Antibody Fv designs against a bacterial DUF5678 domain-containing protein

The surface this antibody covers on its target, a bacterial DUF5678 domain-containing protein, is made of helices and a short stretch of beta strand, with aromatic and aliphatic side chains lying among charged ones. All structures and binding outcomes described here came from computation, not from experiment.

Target sequence: MQTMSMSSDFDLTAFAEKAERIYAERYKADFEKLYHGKIVAIEPESGECFLGDSKMAAAISAKKRFPGGVFHFIRVGHQAMYKRR

Starting heavy-chain and light-chain variable domains: VH: EVQLVESGGGLVQPGGSLRLSCVASGLTLSSKSMSWVRQAPGKGLEWVSAIRGSGGKTYYSDSVKGRFTISRDSSMNTLYLQMDSLRVEDTAVYFCARAISVRLGGDGGPQYLLLYWGQGTLVTVSS VL: QSVVTQPPSVSAAPGQKVTISCSGGSFGSPGYVVSWYQQLPGTAPKLLIYDNDKRPSGIPDRFSGSKSGTSATLDITGLQTGDEADYYCGTWENKLSTYVFGGGTKLTVL

This is the structural model for those sequences.
Amino acid sequence: MQTMSMSSDFDLTAFAEKAERIYAERYKADFEKLYHGKIVAIEPESGECFLGDSKMAAAISAKKRFPGGVFHFIRVGHQAMYKRR
Amino acid sequence: EVQLVESGGGLVQPGGSLRLSCVASGLTLSSKSMSWVRQAPGKGLEWVSAIRGSGGKTYYSDSVKGRFTISRDSSMNTLYLQMDSLRVEDTAVYFCARAISVRLGGDGGPQYLLLYWGQGTLVTVSS
Amino acid sequence: QSVVTQPPSVSAAPGQKVTISCSGGSFGSPGYVVSWYQQLPGTAPKLLIYDNDKRPSGIPDRFSGSKSGTSATLDITGLQTGDEADYYCGTWENKLSTYVFGGGTKLTVL
């Protein structure tokens, strides 16, 4: 089945790559010192992030700010996993 | 190691202007949240201004709104505070700080902490 | 008048414990957190506690924080003369779009 790439010209790979660049540039160095193990939800158009102890917790916060938004999730401190294809 | 070094403080008359600078090393300022905090002699800390990493949105305390402007120059890795229409009550040591701005829980508001601080620069407003 | 209140001073002998309170502001609102800052005499503040009860690397565990309802506390055990400083709590006030510090607490170690 075709995924998100078939609807509204959405490209899941480009979306994820943009979110990963934002995280690396803005948040990663300090979050690894302060928030190891937390889940980060990134909204790539705004560059805003939302932290939680779980994906669900981060998503709840993100959806309050961006109802209907699409988010990329990163676990702080697990760079190798988030850099794989 | 992160270092923040403020400069540009000095003696100025009421109604005058100064521009404070904060040069960062070990930290790239572009796209990061930053703040100015001041401390009048013998007094507590007072938050002055912030600039957000995302979109560069700026925030000011009511005491300085309309008179002070926070900005940055990413090519110089420098944060600025332009202070216009200075008053005697603006006399303080001004600190530059690296802020972490993040949302926690479900309230939709940003959570904010000041992780790294500079040493401060003294501004004296006196006639 | 400060939105966030701290006692102006506390004191105790070396080796003892002190508790510094911080109350008011948005502390009771979901998702709001408190940070604590230490300012040694003649120096810049430094982050001591974040996210209510977390310590950055390099801060000894004799410093601990907690938050309950609209109140937060900083506990310092095993007091040393080098702990003599001003202590500030701080939080973001979303309604005002500002960061707010408490008035500060001067700790004297006698």
């Amino acid at each position: 089945m075709q995924t998100m790439s078939m609807s509204s010209d959405f490209d899941l790979t480009a979306f994820a790559e943009k979110a990963e660049r934002i995280y690396a540039e803005r948040y990663k160095a300090d979050f690894e010192k302060l928030y190891h193990g937390k889940i980060v939800a990134i909204e790539p158009e705004s560059g805003e992030c939302f932290l939680g102890d779980s994906k669900m917790a981060a998503a709840i916060s993100a959806k309050k700010r961006f109802p209907g938004g699409v988010f990329h999730f990163i676990r702080v401190g697990h760079q190798a996993m988030y850099k794989r294809r | 190691e992160v270092q923040l070094v403020e400069s540009g403080g000095g003696l100025v008359q009421p109604g005058g202007s100064l521009r404070l600078s904060c040069v960062a090393s070990g930290l790239t300022l572009s796209s990061k949240s930053m703040s100015w905090v001041r401390q009048a002699p013998g007094k507590g800390l007072e938050w002055v201004s912030a600039i957000r990493g995302s979109g560069g949105k700026t925030y000011y305390s009511d005491s300085v709104k309309g008179r002070f402007t926070i900005s940055r120059d990413s090519s110089m890795n420098t944060l600025y505070l332009q202070m216009d229409s200075l008053r005697v009550e603006d006399t303080a040591v001004y600190f530059c700080a690296r802020a972490i701005s993040v949302r926690l829980g479900g309230d939709g508001g940003p959570q904010y902490l000041l992780l790294y601080w500079g040493q401060g620069t003294l501004v004296t407003v006196s006639s | 008048q400060s939105v966030v209140t701290q006692p102006p001073s506390v004191s105790a002998a070396p080796g003892q414990k002190v508790t510094i309170s911080c109350s008011g502001g948005s502390f009771g609102s979901p998702g709001y957190v408190v940070s604590w800052y230490q300012q040694l005499p003649g120096t810049a503040p430094k982050l001591l506690i974040y996210d209510n009860d977390k310590r950055p690397s390099g801060i000894p565990d004799r410093f601990s924080g907690s938050k309950s309802g609209t109140s937060a506390t900083l506990d310092i055990t095993g007091l040393q003369t080098g702990d003599e400083a001003d202590y500030y709590c701080g939080t973001w006030e979303n309604k005002l779009s500002t960061y707010v510090f408490g008035g500060g607490t001067k700790l004297t170690v006698l």

Residues are numbered sequentially along each chain, not by an antibody scheme. At the start, heavy-chain CDR-H3 made most of the contacts, reaching the target's helical Asp30, Phe31 and Leu34 and its strand residues Phe50 and Leu51. CDR-H1 and CDR-H2 met the target's Glu25 and Arg26, while light-chain Tyr50 lay against the target's Leu34 and Tyr35. Each design was a single edit to the incumbent, the best design up to that point, and was compared with it.

1. Heavy-chain G53L left predicted affinity essentially unchanged. Gly53, in CDR-H2, had only grazed the target's Arg26, whereas leucine rested against both Arg26 and Tyr27. Heavy-chain Ser31 also gained contact with the target's Glu25, including a hydrogen bond to its backbone. There was evidently room for a larger side chain, but filling it brought no clear benefit, and the starting design remained the incumbent.

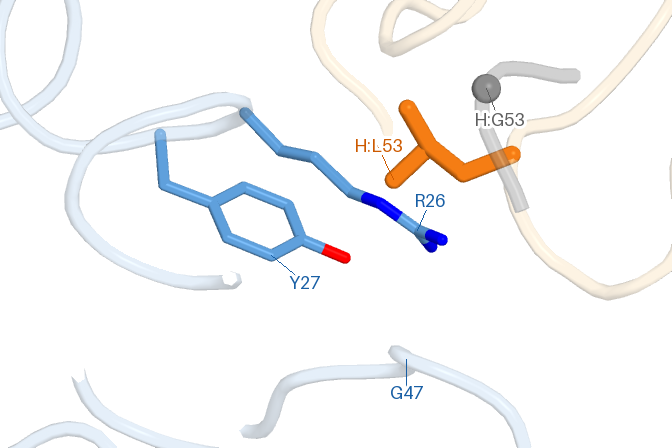
Heavy-chain G53L near the target's Arg26 and Tyr27, with the old side chain in gray, the new one in orange and target residues in blue. Each close-up shows one of several predicted models, with close polar atoms joined by dashes; some don't hold up in repeat predictions, and the text doesn't count them.

2. With light-chain Y50D, predicted affinity fell sharply. This framework tyrosine had lain against the target's Leu34 and Tyr35 and hydrogen-bonded to the Leu34 backbone. The aspartate variant could not be placed on the target with confidence, so its contacts are unknown. A short, charged side chain probably could neither cover that nonpolar patch nor reach the backbone. Tyr50 was retained.

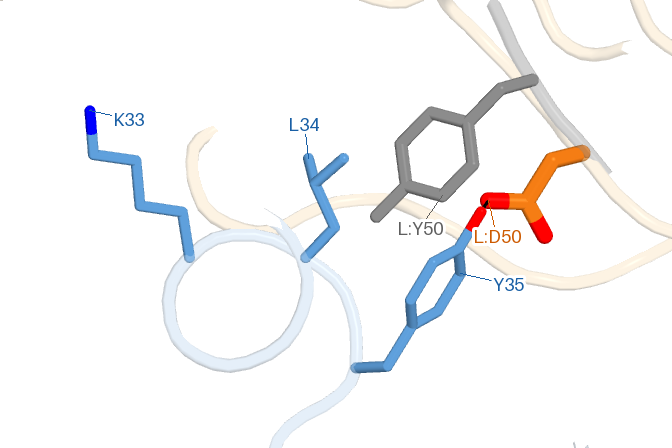
Light-chain Y50D with the target's Lys33, Leu34 and Tyr35.

3. Heavy-chain G106Y was predicted to make little difference to binding. The CDR-H3 glycine had been just within reach of the target's Ser61. Tyrosine settled against Ala57 and Ile60 on the same helix, and a backbone hydrogen bond linked it to the target's Lys64. The added contacts may have been offset by the loss of glycine's conformational freedom. The edit was not carried forward.

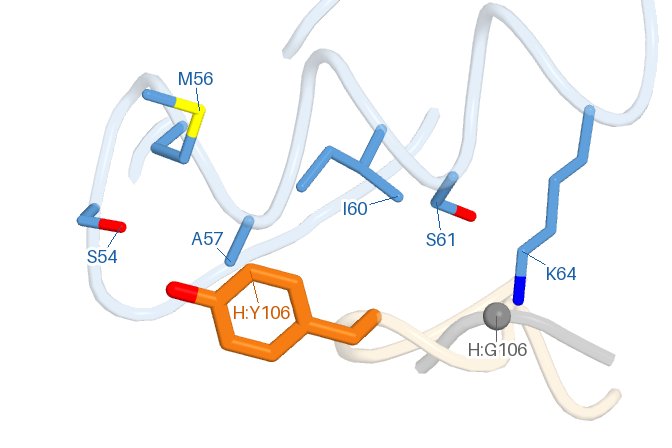
Heavy-chain G106Y beside the target's Ala57, Ile60, Ser61 and Lys64.

4. Predicted affinity was about the same after heavy-chain L115I. Leu115, late in CDR-H3, had touched the target's Asp30 and Leu34, and isoleucine kept only Asp30. Elsewhere, heavy-chain Ile100 reached the target's Phe31, heavy-chain Asp107 formed a salt bridge with Lys64, and heavy-chain Tyr116 hydrogen-bonded to Asp30. The gains and the loss seem to have balanced, and leucine stayed.

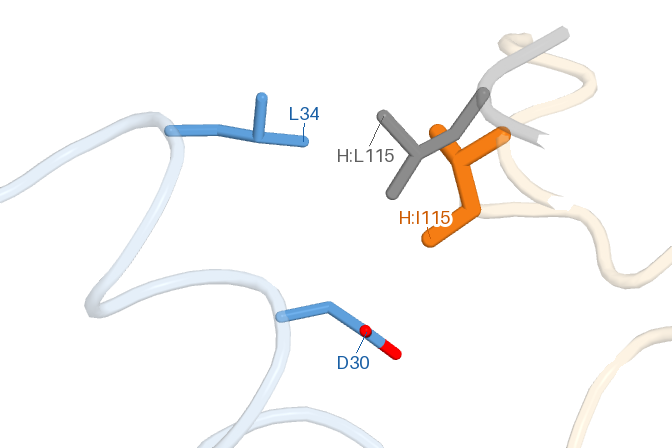
Heavy-chain L115I with the target's Asp30 and Leu34.

5. Heavy-chain V102Y was predicted to strengthen binding greatly. Valine at this CDR-H3 position had contacted the target's Phe31 and Leu51. Tyrosine kept those, extended to Cys49 and Tyr35, and hydrogen-bonded to Tyr35. Nearby, heavy-chain Ile100 shifted from the target's Asp30 onto Tyr27 and Phe31, and heavy-chain Ser101 gained a backbone hydrogen bond with Tyr27, although heavy-chain Leu115 lost touch with Leu34. The ring probably filled a largely hydrophobic space between helix and strand that valine had only partly occupied, with a polar partner available for its hydroxyl. This design became the incumbent.

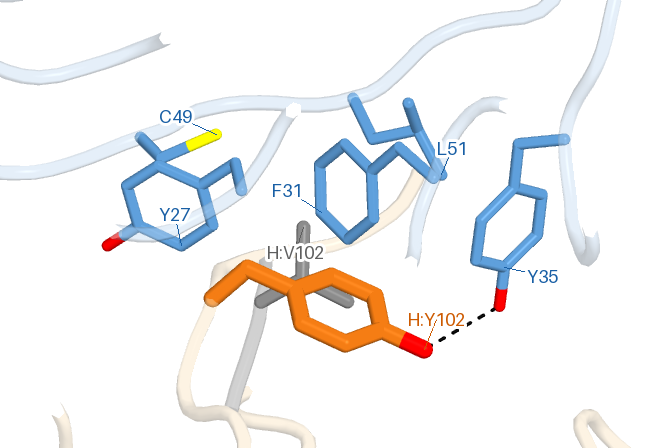
Heavy-chain V102Y among the target's Tyr27, Phe31, Tyr35, Cys49 and Leu51.

6. Predicted affinity was lower with heavy-chain G108V. Gly108 in CDR-H3 had brushed the target's Ser61, and valine found no consistent partner. Heavy-chain Leu115 regained the target's Leu34, but backbone hydrogen bonds were lost between heavy-chain Ser101 and the target's Tyr27 and between heavy-chain Gly105 and the target's Leu51. A beta-branched residue may have restricted the loop enough to disturb contacts several positions away. Glycine was kept.

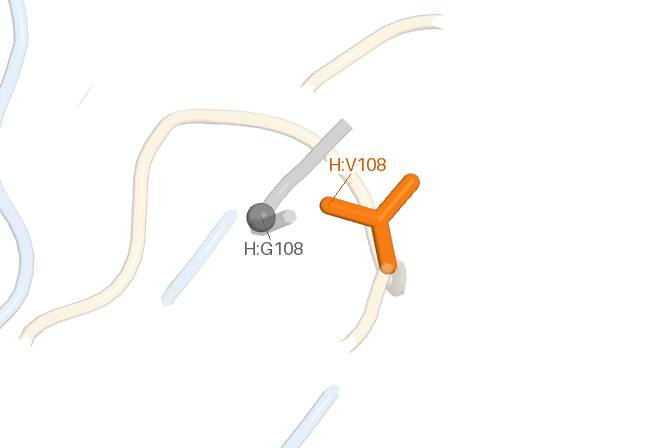
Heavy-chain G108V, with the old binder laid onto the new pose and no target residue close enough to be drawn.

7. Light-chain D51V was expected to reduce affinity substantially. Both the CDR-L2 aspartate and the valine made only marginal contact with the target's Tyr35, and the only other change was that light-chain Lys54 came to rest against that tyrosine. These contacts do not explain so large a drop. The carboxylate may have supported the local loop structure or suited the polar surroundings of the Tyr35 hydroxyl. The edit was dropped.

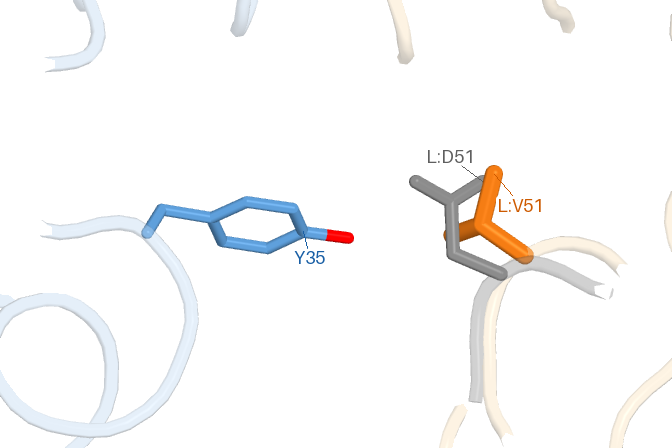
Light-chain D51V next to the target's Tyr35.

8. Heavy-chain S31W made predicted affinity fall steeply. In the incumbent, this CDR-H1 serine sat lightly against the target's Glu25 and Arg26. Tryptophan made firmer contact with Arg26, but heavy-chain Ile100 and Ser101 both lost their hold on the target's Tyr27. Ile100 returned to the target's Asp30 and heavy-chain Leu115 to Leu34, much as in the starting design. The bulky ring may have nudged the antibody out of the seating it had gained with V102Y, and serine stayed.

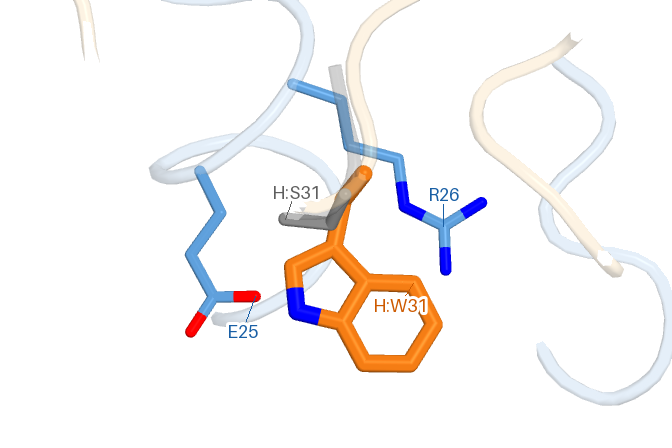
Heavy-chain S31W with the target's Glu25 and Arg26.

9. Heavy-chain G106P was predicted to weaken binding severely. Glycine had skimmed the target's Ala57, Ile60, Ser61 and Lys64, while proline held none of them consistently. Heavy-chain Arg103 lost its salt bridge to the target's Glu48 and its contact with Arg65, and heavy-chain Ser101 lost its bond to Tyr27. New contacts from heavy-chain Ser31 to the target's Arg26 and from Leu115 to Leu34 did not compensate. Since tyrosine had been tolerated here on the starting design, the likelier problem was proline's constrained backbone and missing amide hydrogen, not its size. The incumbent stood.

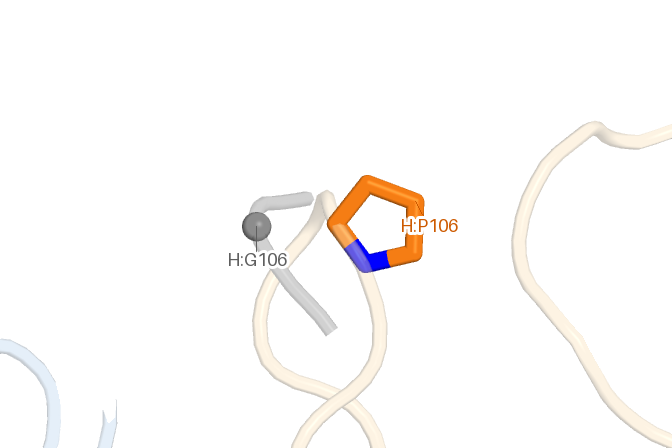
Heavy-chain G106P, with the old binder laid onto the new pose and no target residue near enough to show.

10. Predicted affinity was far lower for heavy-chain L113G. The CDR-H3 leucine had made only glancing contact with the target's Leu34, yet the glycine variant yielded no reliable model of the complex. So little direct contact cannot account for that result. Leu113 may have braced the long loop from within, a job glycine could not do. It was left in place.

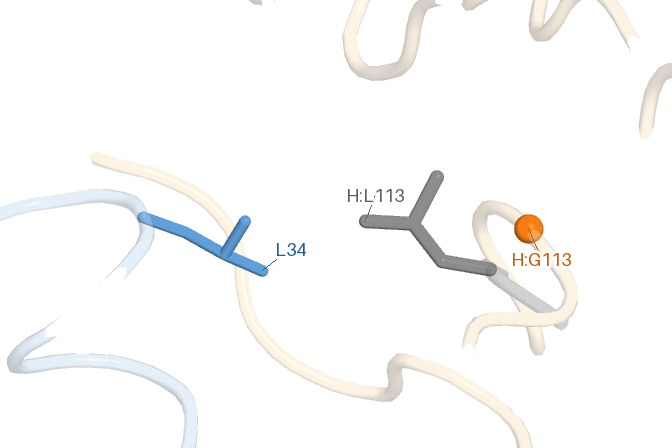
Heavy-chain L113G near the target's Leu34, with the variant laid onto the earlier design's pose.

11. Heavy-chain K32N had no appreciable effect on predicted affinity. The CDR-H1 lysine had hydrogen-bonded to the backbone of the target's Glu25, whereas the shorter asparagine only approached Glu25 and Arg26. Heavy-chain Ser54 gained a hydrogen bond to the target's Arg26, and heavy-chain Tyr116 lost one to Lys33. Polar contacts along this edge appeared to be exchangeable at little cost. The incumbent kept its lysine.

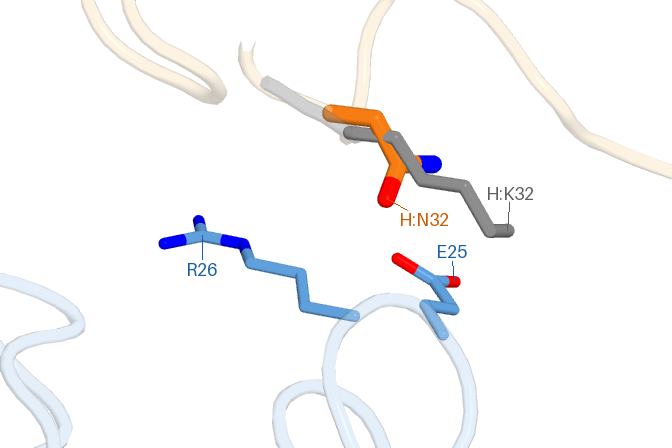
Heavy-chain K32N beside the target's Glu25 and Arg26.

12. Predicted affinity rose with heavy-chain R103W. The CDR-H3 arginine had formed a salt bridge with the target's Glu48 and lain against Phe50 and Arg65, which put two positive charges close together. Tryptophan kept the contacts with Phe50 and Arg65, hydrogen-bonded to Glu48, and preserved the backbone pairing with the target's Cys49 and Leu51. The gain plausibly came from removing the charge repulsion while offering a broad aromatic face to both neighbors. This design, carrying V102Y+R103W, became the incumbent.

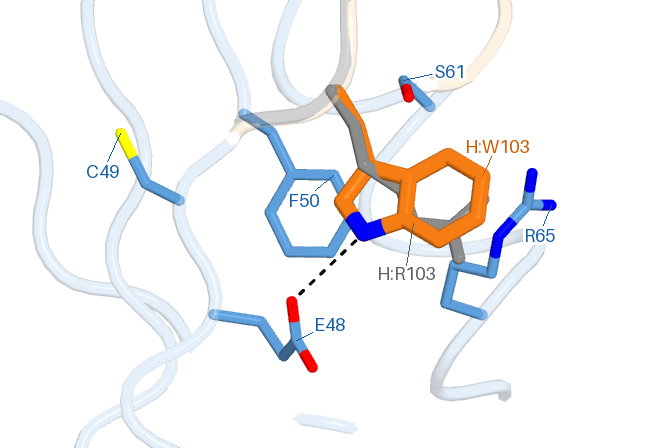
Heavy-chain R103W with the target's Glu48, Cys49, Phe50 and Arg65.

13. Heavy-chain Y102T was expected to reduce affinity. Threonine reached only the target's Cys49, giving up the tyrosine's contacts with Phe31, Tyr35 and Leu51. Heavy-chain Gln111 supplied a replacement hydrogen bond to the target's Tyr35, but heavy-chain Ile100 and Ser101 let go of Tyr27, while Ile100 and Leu115 returned to the target's Asp30 and Leu34. Threonine resembles the original valine in shape, so both results suggest that this site favors a large ring over a short, branched side chain. Tyr102 remained.

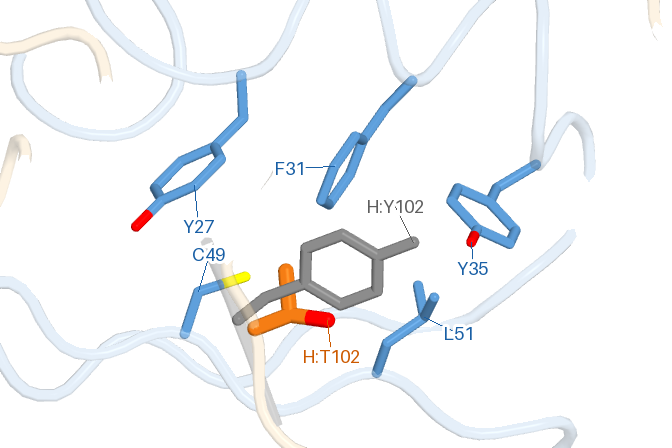
Heavy-chain Y102T among the target's Tyr27, Phe31, Tyr35, Cys49 and Leu51.

14. Heavy-chain Y116D was predicted to strengthen binding. Tyr116, at the end of CDR-H3, had hydrogen-bonded to the target's Asp30 and Lys33, while aspartate made no lasting contact with the target. Heavy-chain Ile100 gained contact with the target's Asp30, and heavy-chain Arg98 lost its hydrogen bond to the Arg26 backbone. The contacts offer no clear explanation, though an effect on the base of the loop or a longer-range attraction to the target's Lys33 is possible. The edit was carried forward into a new incumbent.

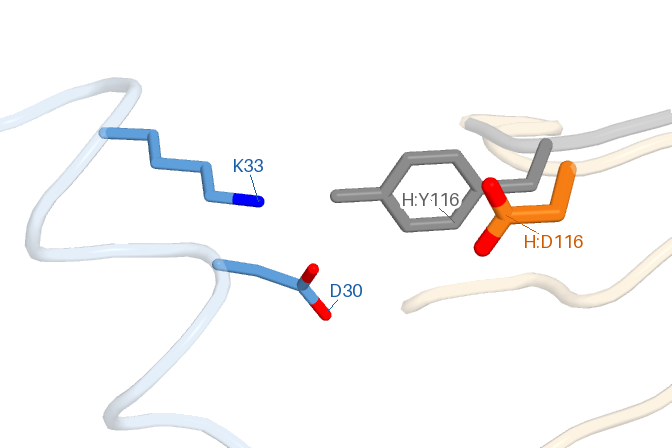
Heavy-chain Y116D with the target's Asp30 and Lys33.

15. After heavy-chain S101G, predicted affinity held roughly level. The CDR-H3 serine had shared a backbone hydrogen bond with the target's Tyr27, which glycine only grazed. That bond had also disappeared in several designs with lower predicted affinity, but this result suggests that its loss was a sign of a displaced loop in those cases and not the main cause. Serine was retained.

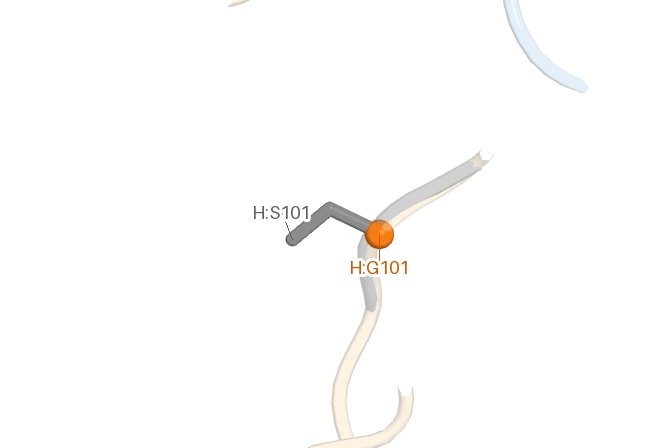
Heavy-chain S101G, with no target residue close enough to be drawn.

16. Heavy-chain G105R lowered predicted affinity. Gly105 in CDR-H3 had paired backbone to backbone with the target's Leu51, whereas arginine made only faint contact with Leu51 and Ser61. Heavy-chain Ser101, Leu104 and Gly106 lost backbone hydrogen bonds with the target's Tyr27, Ser61 and Ala57, respectively. New contacts from heavy-chain Leu104 to Leu51, heavy-chain Asp107 to Lys64 and light-chain Lys54 to Tyr35 did not make up for them. The loop probably needed glycine to lie close against the target's strand and helix, and the edit was discarded.

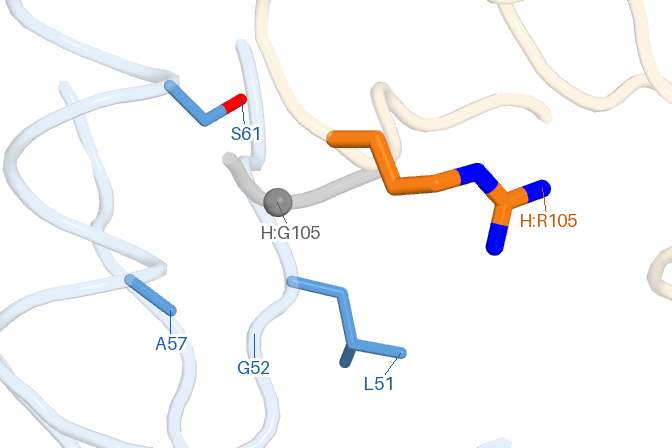
Heavy-chain G105R near the target's Leu51, Gly52, Ala57 and Ser61.

The best design overall was design 14, carrying heavy-chain V102Y+R103W+Y116D with the light chain unchanged. Its predicted affinity was much higher than that of the starting design, and its interface was modelled with confidence.

Final sequences: VH: EVQLVESGGGLVQPGGSLRLSCVASGLTLSSKSMSWVRQAPGKGLEWVSAIRGSGGKTYYSDSVKGRFTISRDSSMNTLYLQMDSLRVEDTAVYFCARAISYWLGGDGGPQYLLLDWGQGTLVTVSS VL: QSVVTQPPSVSAAPGQKVTISCSGGSFGSPGYVVSWYQQLPGTAPKLLIYDNDKRPSGIPDRFSGSKSGTSATLDITGLQTGDEADYYCGTWENKLSTYVFGGGTKLTVL

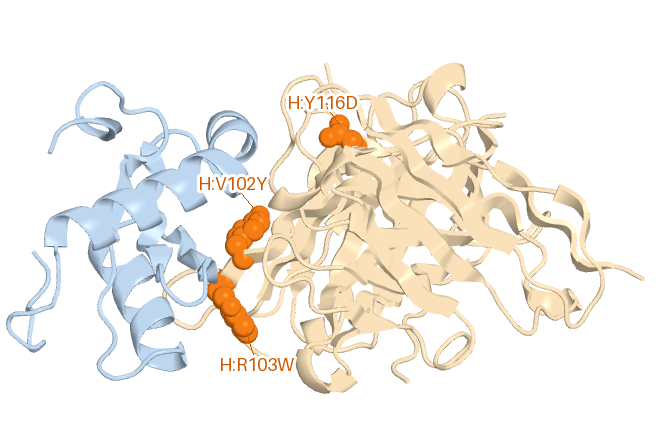
The whole final complex, with the target in pale blue, the binder in pale orange and the side chains that differ from the start as orange spheres.

For this target, the predictions favored an interface centered on CDR-H3. Heavy-chain position 102 did best with tyrosine, which spanned the target's Phe31, Tyr35, Cys49 and Leu51, alongside a hydrophobic Ile100 against Tyr27 and Phe31. At heavy-chain 103 they favored tryptophan over arginine, a neutral aromatic that could sit beside the target's Phe50 and Arg65 and still hydrogen-bond to Glu48. Aspartate was preferred to tyrosine at heavy-chain 116, for reasons that stayed unclear. They also favored keeping light-chain Tyr50 and Asp51 by the target's Leu34 and Tyr35, heavy-chain Leu113 within the loop, and glycine at heavy-chain 105 and 108, which seemed to preserve the loop's backbone hydrogen bonds with the target.

The predictions argued against proline at heavy-chain 106, a bulky ring at heavy-chain 31, a short side chain at heavy-chain 102, and loss of the ring at light-chain 50. Extra side-chain contact at heavy-chain 53 or 106 was tolerated but brought no predicted gain.